Q: The target is a putative pterin-4-alpha-carbinolamine dehydratase from Marinicella, possibly just one domain of it.

Target sequence: MNNSDTLETQCQPCQGGMNALSQDQIKSYMQTINPAWQYLPEAVSIKRSFNFKNFSKTMFFVNAVAAMADQQGHHPDVEFGYNYCRVRLTTHEAKGLTTNDFICAKKVDGLV

Starting nanobody, numbered sequentially along the chain: QVQLVESGGGLVQAGGSLRLSCAASGLTFSDSRVGWFRQAPGKEREFVAAIFRGGFLFYADSVKGRFTISRDNSKNTQYLQMNSLKPEDTAVYYCAALEPSQRGFVTDFDYWGQGTQVTVSS

Folding the sequences together gives this model.
């Protein structure tokens, strides 16, 4: 394993001084995650929706997202029903998007 | 045709260890989400552990710290190392894998083995 092959980044703890990303940075980071992620400027968040055949499969995914988020120490807002799950990421302490949101988005992409 | 074949089950005393193996044909584990489930008599099948495509390891709370899932891509085989076994771990254990291609819906697993019995005596 060389250093370039280990570029997967872990989320870092947010401190009260962490700054939200600029619009140019957000545009750049959006290109590093699945195209199905939507940037929501009014809410300063990113969101992706997932569809499932039934509730059992939905809950499996929801629980996997929860476990990944706990491991990273950074948690999305999650909305789900019997056959869908919507994952929304933002950093409330920064009042905007941070690199942690994009790290977690990429990790969510690996769960499908 | 996909086939998943489990092995390594048996009878073991509480506190003991077992290593389950699952060999696949017709599907490449390195490209798939793979995992283990178990079913005790009279109970619903429950999730035990999984490896996601990105390498994320996911465990049920009841086995975290005692069980370890792994994969040997050169042998197209996944493993479940079960340590510190308890009588409540007694179940039929099933190997599972997800079909790599998807069409519009996310699913947990498509293919299942026949199961291997694990019995933990007190």
């Amino acid at each position: 394993m060389n250093n370039s092959d280990t570029l997967e980044t872990q989320c870092q703890p947010c401190q009260g001084g962490m700054n939200a990303l600029s619009q140019d940075q957000i545009k750049s980071y959006m290109q590093t995650i699945n195209p199905a992620w939507q940037y929501l400027p009014e809410a300063v968040s990113i969101k992706r929706s997932f569809n499932f055949k039934n509730f059992s499969k939905t809950m499996f995914f929801v629980n996997a997202v929860a476990a990944m988020a706990d491991q990273q120490g950074h948690h999305p807002d999650v909305e789900f029903g019997y056959n869908y799950c919507r994952v929304r990421l933002t950093t409330h302490e920064a009042k905007g998007l941070t690199t942690n949101d994009f790290i977690c988005a990429k990790k969510v992409d690996g769960l499908v | 045709q996909v086939q998943l074949v489990e092995s390594g089950g048996g009878l073991v005393q509480a506190g003991g260890s077992l290593r389950l193996s699952c060999a696949a044909s017709g599907l490449t584990f390195s490209d798939s989400r793979v995992g283990w489930f178990r079913q005790a008599p009279g109970k619903e099948r429950e999730f035990v552990a999984a490896i996601f495509r990105g390498g994320f390891l996911f465990y049920a709370d009841s086995v975290k710290g005692r069980f370890t899932i792994s994969r040997d891509n050169s042998k197209n085989t996944q493993y479940l190392q079960m340590n510190s076994l308890k009588p409540e771990d007694t179940a039929v254990y099933y190997c599972a894998a997800l079909e790599p291609s998807q069409r519009g819906f996310v699913t947990d697993f498509d293919y299942w083995g026949q199961g291997t019995q694990v019995t933990v005596s007190s």

A: All structures and binding effects here are computed, and none of these binders has been made or measured.

Q: What does F105L+D108R do in the binder's CDR3?

A: Predicted affinity falls sharply, and the complex cannot be modelled reliably. In the starting design, F105 lies against target N51, F52 and K53, while D108 touches target F60 and forms a salt bridge with K57. Arginine would bring a positive charge up to that lysine and leucine removes a ring, so either could be responsible.

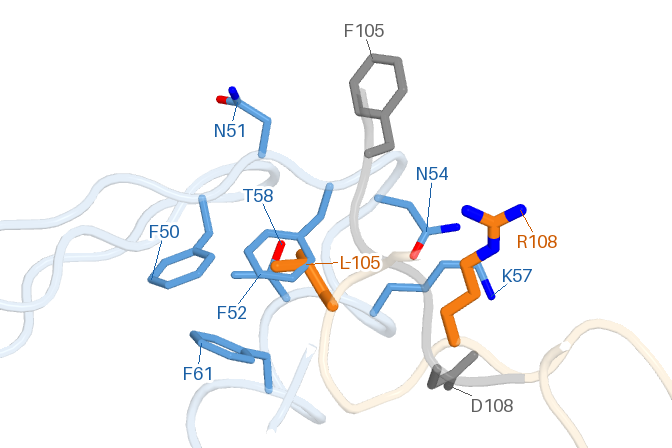
F105L+D108R near target N51, F52 and K57, with old side chains gray, new ones orange and target residues blue. Dashes in these pictures mark polar contacts in a single prediction; the text goes by what most predictions agree on, which may be fewer bonds.

Q: What about D31T+D110A, in CDR1 and CDR3?

A: This variant is predicted to bind much worse, with no dependable placement. Neither binder aspartate has a lasting contact with the target, so the contacts offer no explanation.

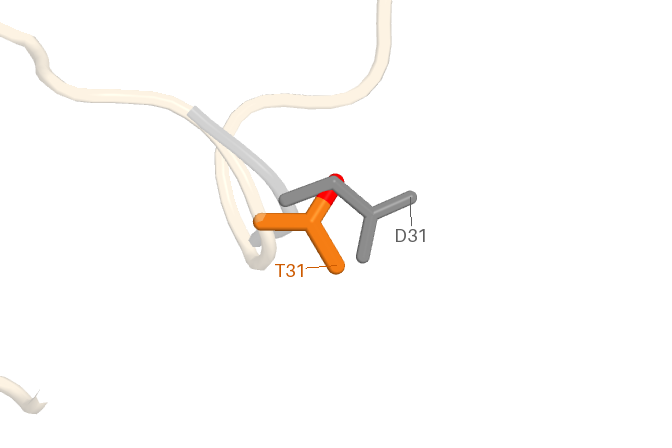
D31T in close-up, with no target residue near enough to be drawn.

Q: How does V106L in CDR3 fare?

A: It is expected to reduce affinity greatly. Binder V106 nestles against target F50, F52 and V112, and its backbone hydrogen-bonds to that of N51, on a strand. With leucine the binding mode becomes uncertain. Valine's compact, strand-favoring shape may suit this spot better.

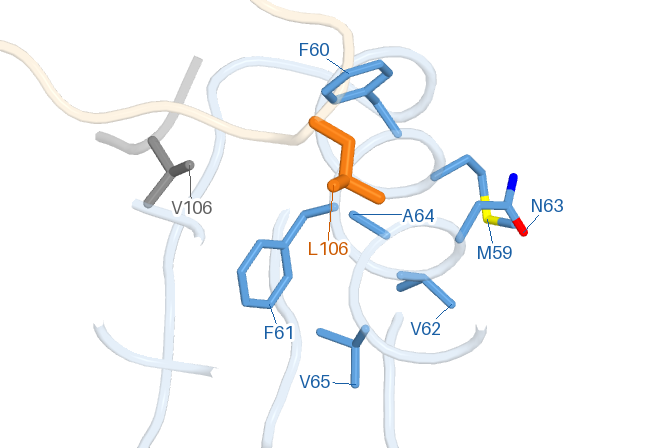
V106L with target residues M59 through V65.

Q: And F58S+V106Y, spanning CDR2 and CDR3?

A: Computed binding goes far down, and no convincing complex emerges. Binder F58 covers N63, A64 and A67 on a target helix, which little serine could hardly do. Tyrosine meanwhile adds bulk at valine's site. The two effects cannot be separated.

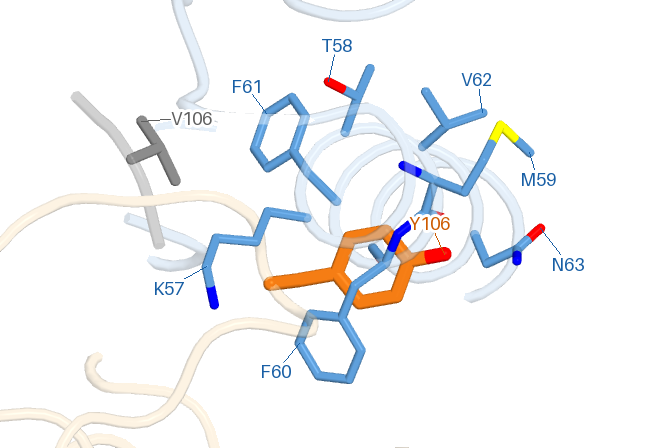
V106Y with target residues K57 through N63.

Q: What happens with F58Y?

A: Predicted affinity rises, making this the running best. Tyrosine keeps a ring over target N63, A64 and A67 and adds a hydroxyl. Elsewhere, binder D108 gains close contact with target K57, while binder R33 loses touch with F60. Since position 58 keeps the same partners, the source of the gain is unclear.

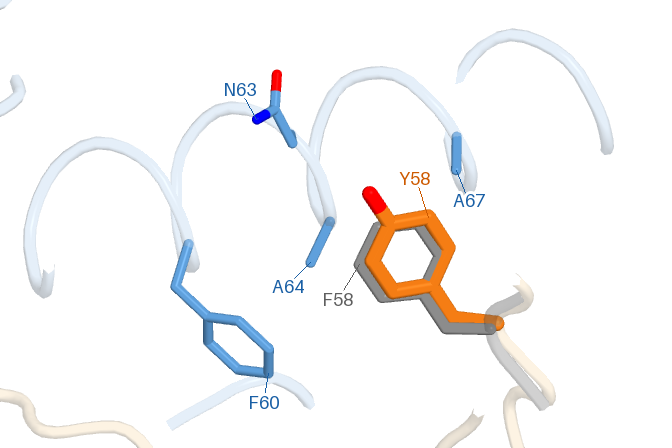
F58Y beside target F60, N63, A64 and A67.

Q: With F58Y carried forward, what does V106L+T107N do?

A: It is predicted to bind worse. Here leucine keeps all of valine's contacts, including the backbone bond, and N107 rests against target K57, which threonine only grazes. Binder R53 gains a hydrogen bond to the backbone of target D109. However, binder F56 loses target L111 and D108 loses its close fit against K57, and those losses may outweigh the gains.

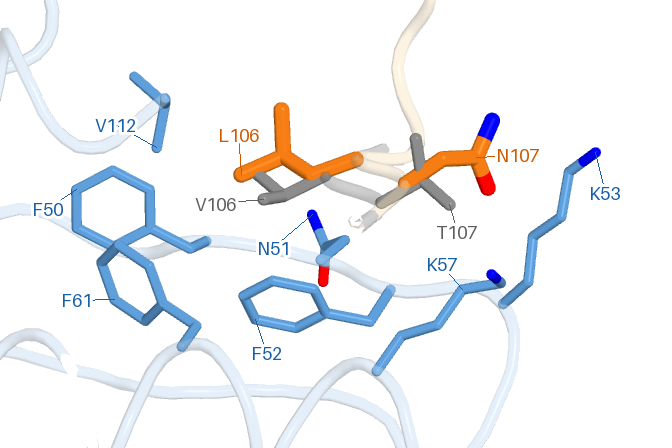
V106L+T107N among target F50, N51, F52, K57 and V112.

Q: How about G54A+F56L in CDR2?

A: Computed binding drops steeply, and the binder's position is left in doubt. Binder G54 only brushes target G110, but F56 spans target A67, M68, Q71 and L111. Leucine may cover too little of that patch, or alanine may strain a loop that needs glycine's flexibility.

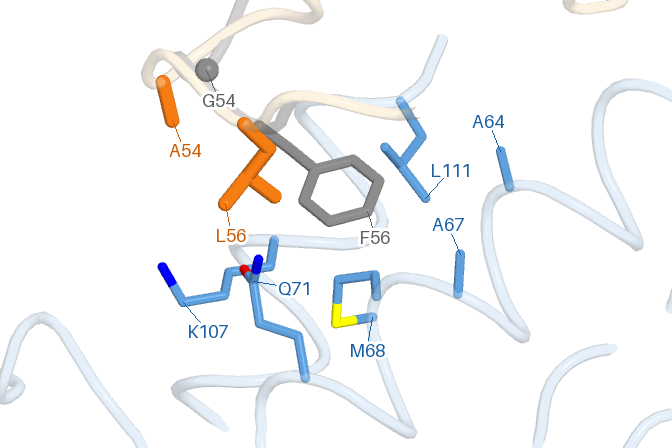
G54A+F56L near target A67, M68, Q71 and L111.

Q: What does Y58E do?

A: Glutamate is expected to reduce affinity severely, and it yields no trustworthy structure. Binder Y58 lies over target N63, A64 and A67. Two alanines and a neutral amide offer no countercharge, so an acid is probably a poor replacement for the ring.

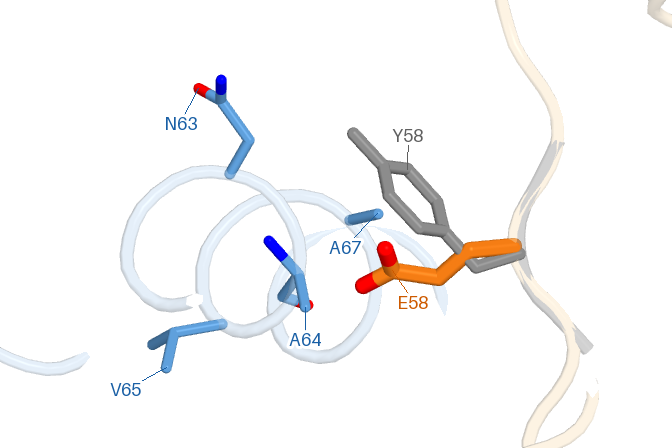
Y58E beside target N63, A64, V65 and A67.

Q: And V106N?

A: Predicted affinity plunges, with no settled arrangement of the two proteins. Asparagine is close to valine in size but polar, and burying its amide against target F50, F52 and V112 is likely to be costly.

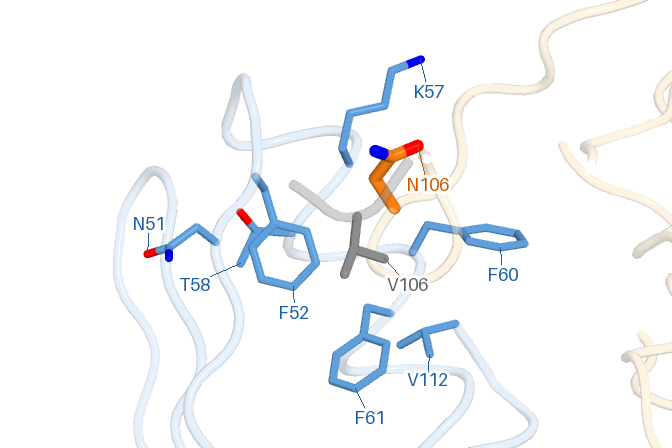
V106N near target N51, F52, F61 and V112.

Q: What does V106L do by itself, now that the binder carries Y58?

A: It is predicted to bind far worse, again without a reliable model. Leucine can reach target F50, F52 and V112, as it does alongside T107N, but every variant containing it falls behind, suggesting that valine fits better. The contacts do not establish why the loss is smaller with T107N.

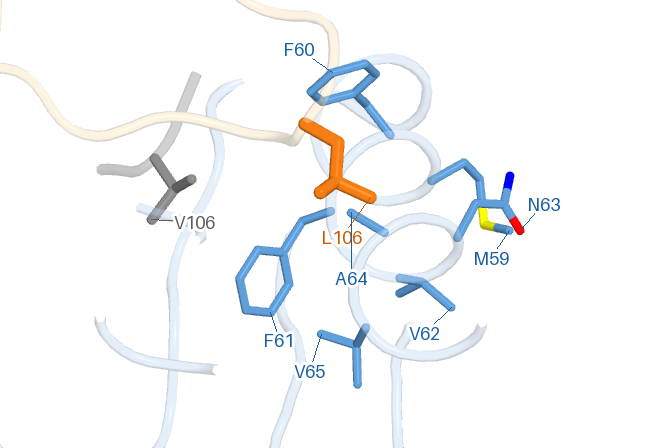
V106L shown with target M59 through V65.

Q: How does Y58I compare?

A: Computed binding goes down by a wide margin. Isoleucine still touches target A64 and A67 but loses N63, while binder R33 regains F60. Being hydrophobic is apparently not enough at position 58, where a broad, flat ring seems to cover the helix better.

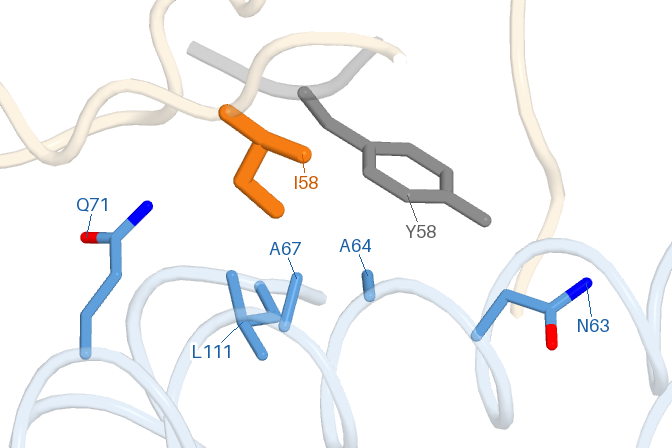
Y58I near target N63, A64 and A67.

Q: What about D108E in CDR3?

A: It is expected to reduce affinity markedly, and the modelled complex becomes unreliable. Binder D108 sits against target K57 and F60 and pairs with the lysine's charge. Glutamate is also negative but one carbon longer, which suggests that reach matters as well as charge.

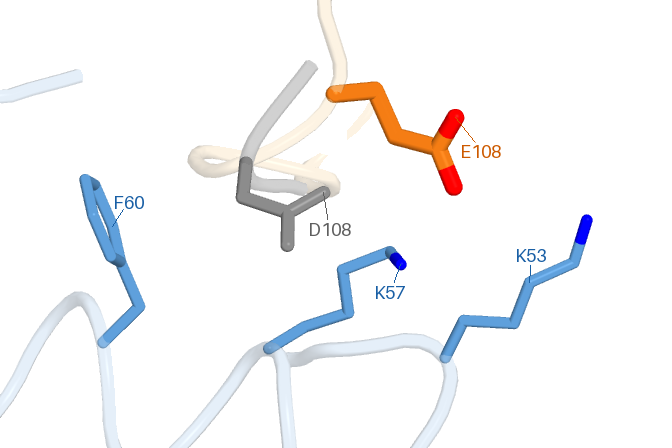
D108E with target K53, K57 and F60.

Q: And F52Y+G104L, in the binder's CDR2 and CDR3?

A: Predicted affinity falls a long way, leaving no clear binding mode. Binder F52 sits among target F60, A64 and L111, a nonpolar setting that may not accept a hydroxyl. Binder G104 just skims target N51, and leucine could crowd or reshape the loop there. Neither substitution can be singled out.

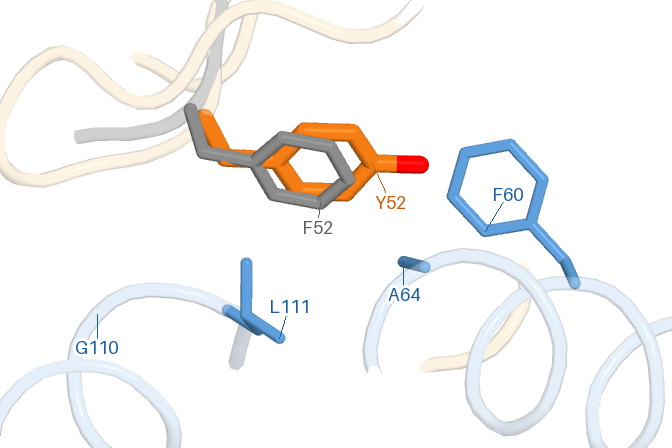
F52Y near target F60, A64, G110 and L111.

Q: What does F52G do to the binder?

A: The variant is predicted to bind much worse and cannot be placed with any certainty. Glycine removes the whole side chain that meets target F60, A64 and L111, probably leaving a hydrophobic gap and a looser CDR2.

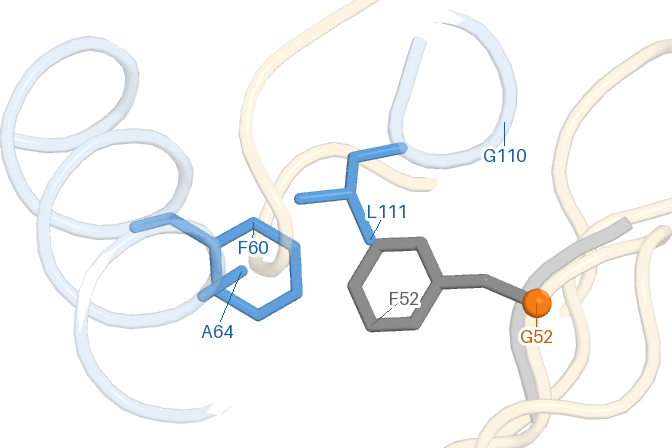
F52G beside target F60, A64, G110 and L111.

Q: What comes of Y58W+F105Y?

A: The pair is expected to enhance affinity and becomes the running best. Tryptophan keeps target N63, A64 and A67 and extends to F60. Binder Y105 stays against target F52 and K53 but gives up N51. The larger ring at 58 is a plausible source of the gain, though neither substitution appears alone.

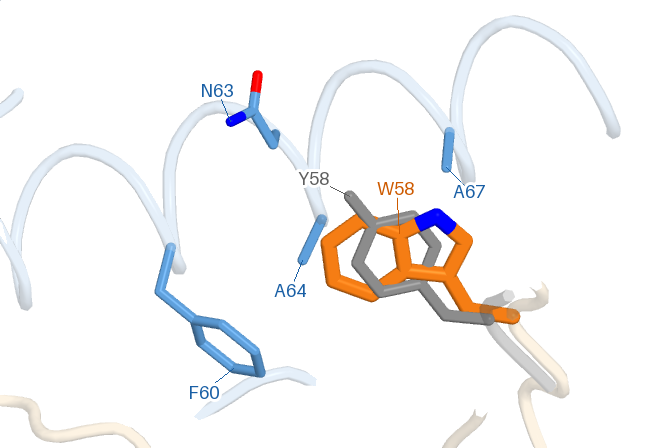
Y58W beside target F60, N63, A64 and A67.

Q: With W58 and Y105 carried forward, how does D108S fare?

A: Computed binding goes down heavily. Serine loses the salt bridge and the contact with target F60, making only glancing contact with K57. Binder R33 picks up target L111 and V112, apparently without making up the difference. Together with D108E, this points to a need for both aspartate's charge and its length.

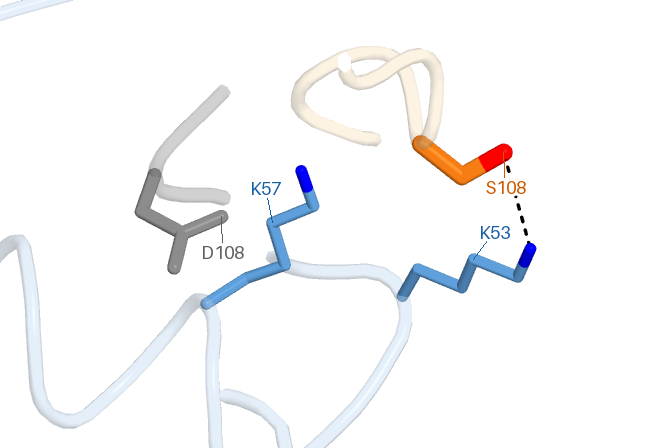
D108S near target K53 and K57.

Q: What about R53Y+Y105K?

A: Predicted affinity is far lower. Binder position 53 stays peripheral, brushing target G110 but no longer V112. K105 keeps none of tyrosine's hold on target F52 and K53, and may be repelled by that lysine. Binder V106 also loses target F50 and its backbone bond to N51. Binder R103 gains backbone hydrogen bonds to target D109 and V112, and lies against the latter, but this seems insufficient. Either substitution may contribute.

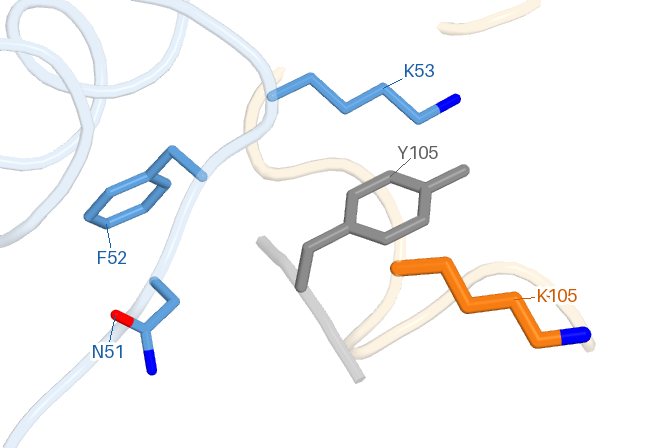
Y105K near target N51, F52 and K53.

Q: And Y105Q?

A: Glutamine is predicted to bind far worse. It makes no lasting target contact in place of tyrosine's with F52 and K53. Binder V106 again loses target F50 and the N51 backbone bond, and binder D108 loses F60. Since a neutral side chain does this too, the ring at 105 probably helps hold the neighboring stretch of CDR3 in place.

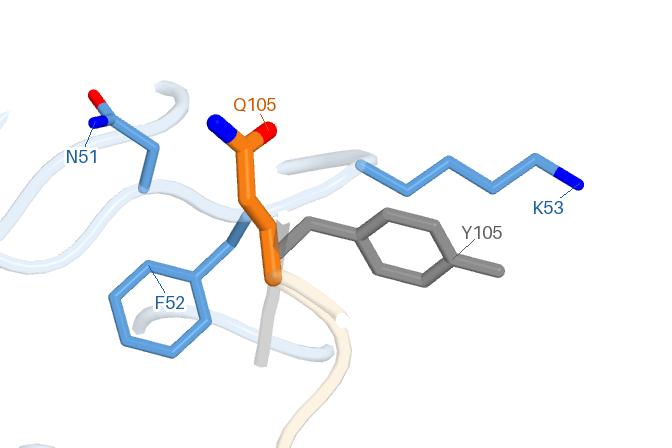
Y105Q beside target N51, F52 and K53.

Q: Which design comes out best overall?

A: The one carrying F58W+F105Y relative to the start, reached by way of F58Y. It is predicted to bind far better than the starting nanobody, and its interface is modelled with confidence.

Final sequence: QVQLVESGGGLVQAGGSLRLSCAASGLTFSDSRVGWFRQAPGKEREFVAAIFRGGFLWYADSVKGRFTISRDNSKNTQYLQMNSLKPEDTAVYYCAALEPSQRGYVTDFDYWGQGTQVTVSS

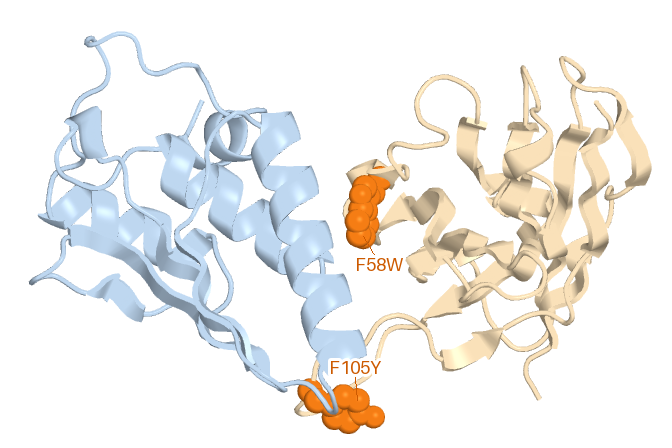
The whole final complex, with the target pale blue, the binder pale orange and the side chains changed by F58W+F105Y as orange spheres.

Q: What does this target want from a binder?

A: The predictions favor aromatic rings over its helical face. Binder position 58 does best with a large ring across target N63, A64 and A67, with tryptophan also reaching F60. Binder F52 meets target F60 and L111, and F56 covers A67, M68, Q71 and L111, although F56 is only ever changed alongside another residue. Binder F47 and F109 also touch target F60, and R33 hydrogen-bonds to the backbone of L111, but no variant probes those positions.

In CDR3, the predictions favor an aromatic at 105 against target F52 and K53, and valine at 106, tucked against F50, F52 and V112 with its backbone bonded to N51. Position 108 is best left as aspartate, paired with target K57.

They argue against isoleucine or glutamate at binder position 58, glycine at 52, a flexible polar side chain at 105, a larger or polar one at 106, and a longer or uncharged one at 108. Even residues away from the target call for care, given the large predicted loss with D31T+D110A.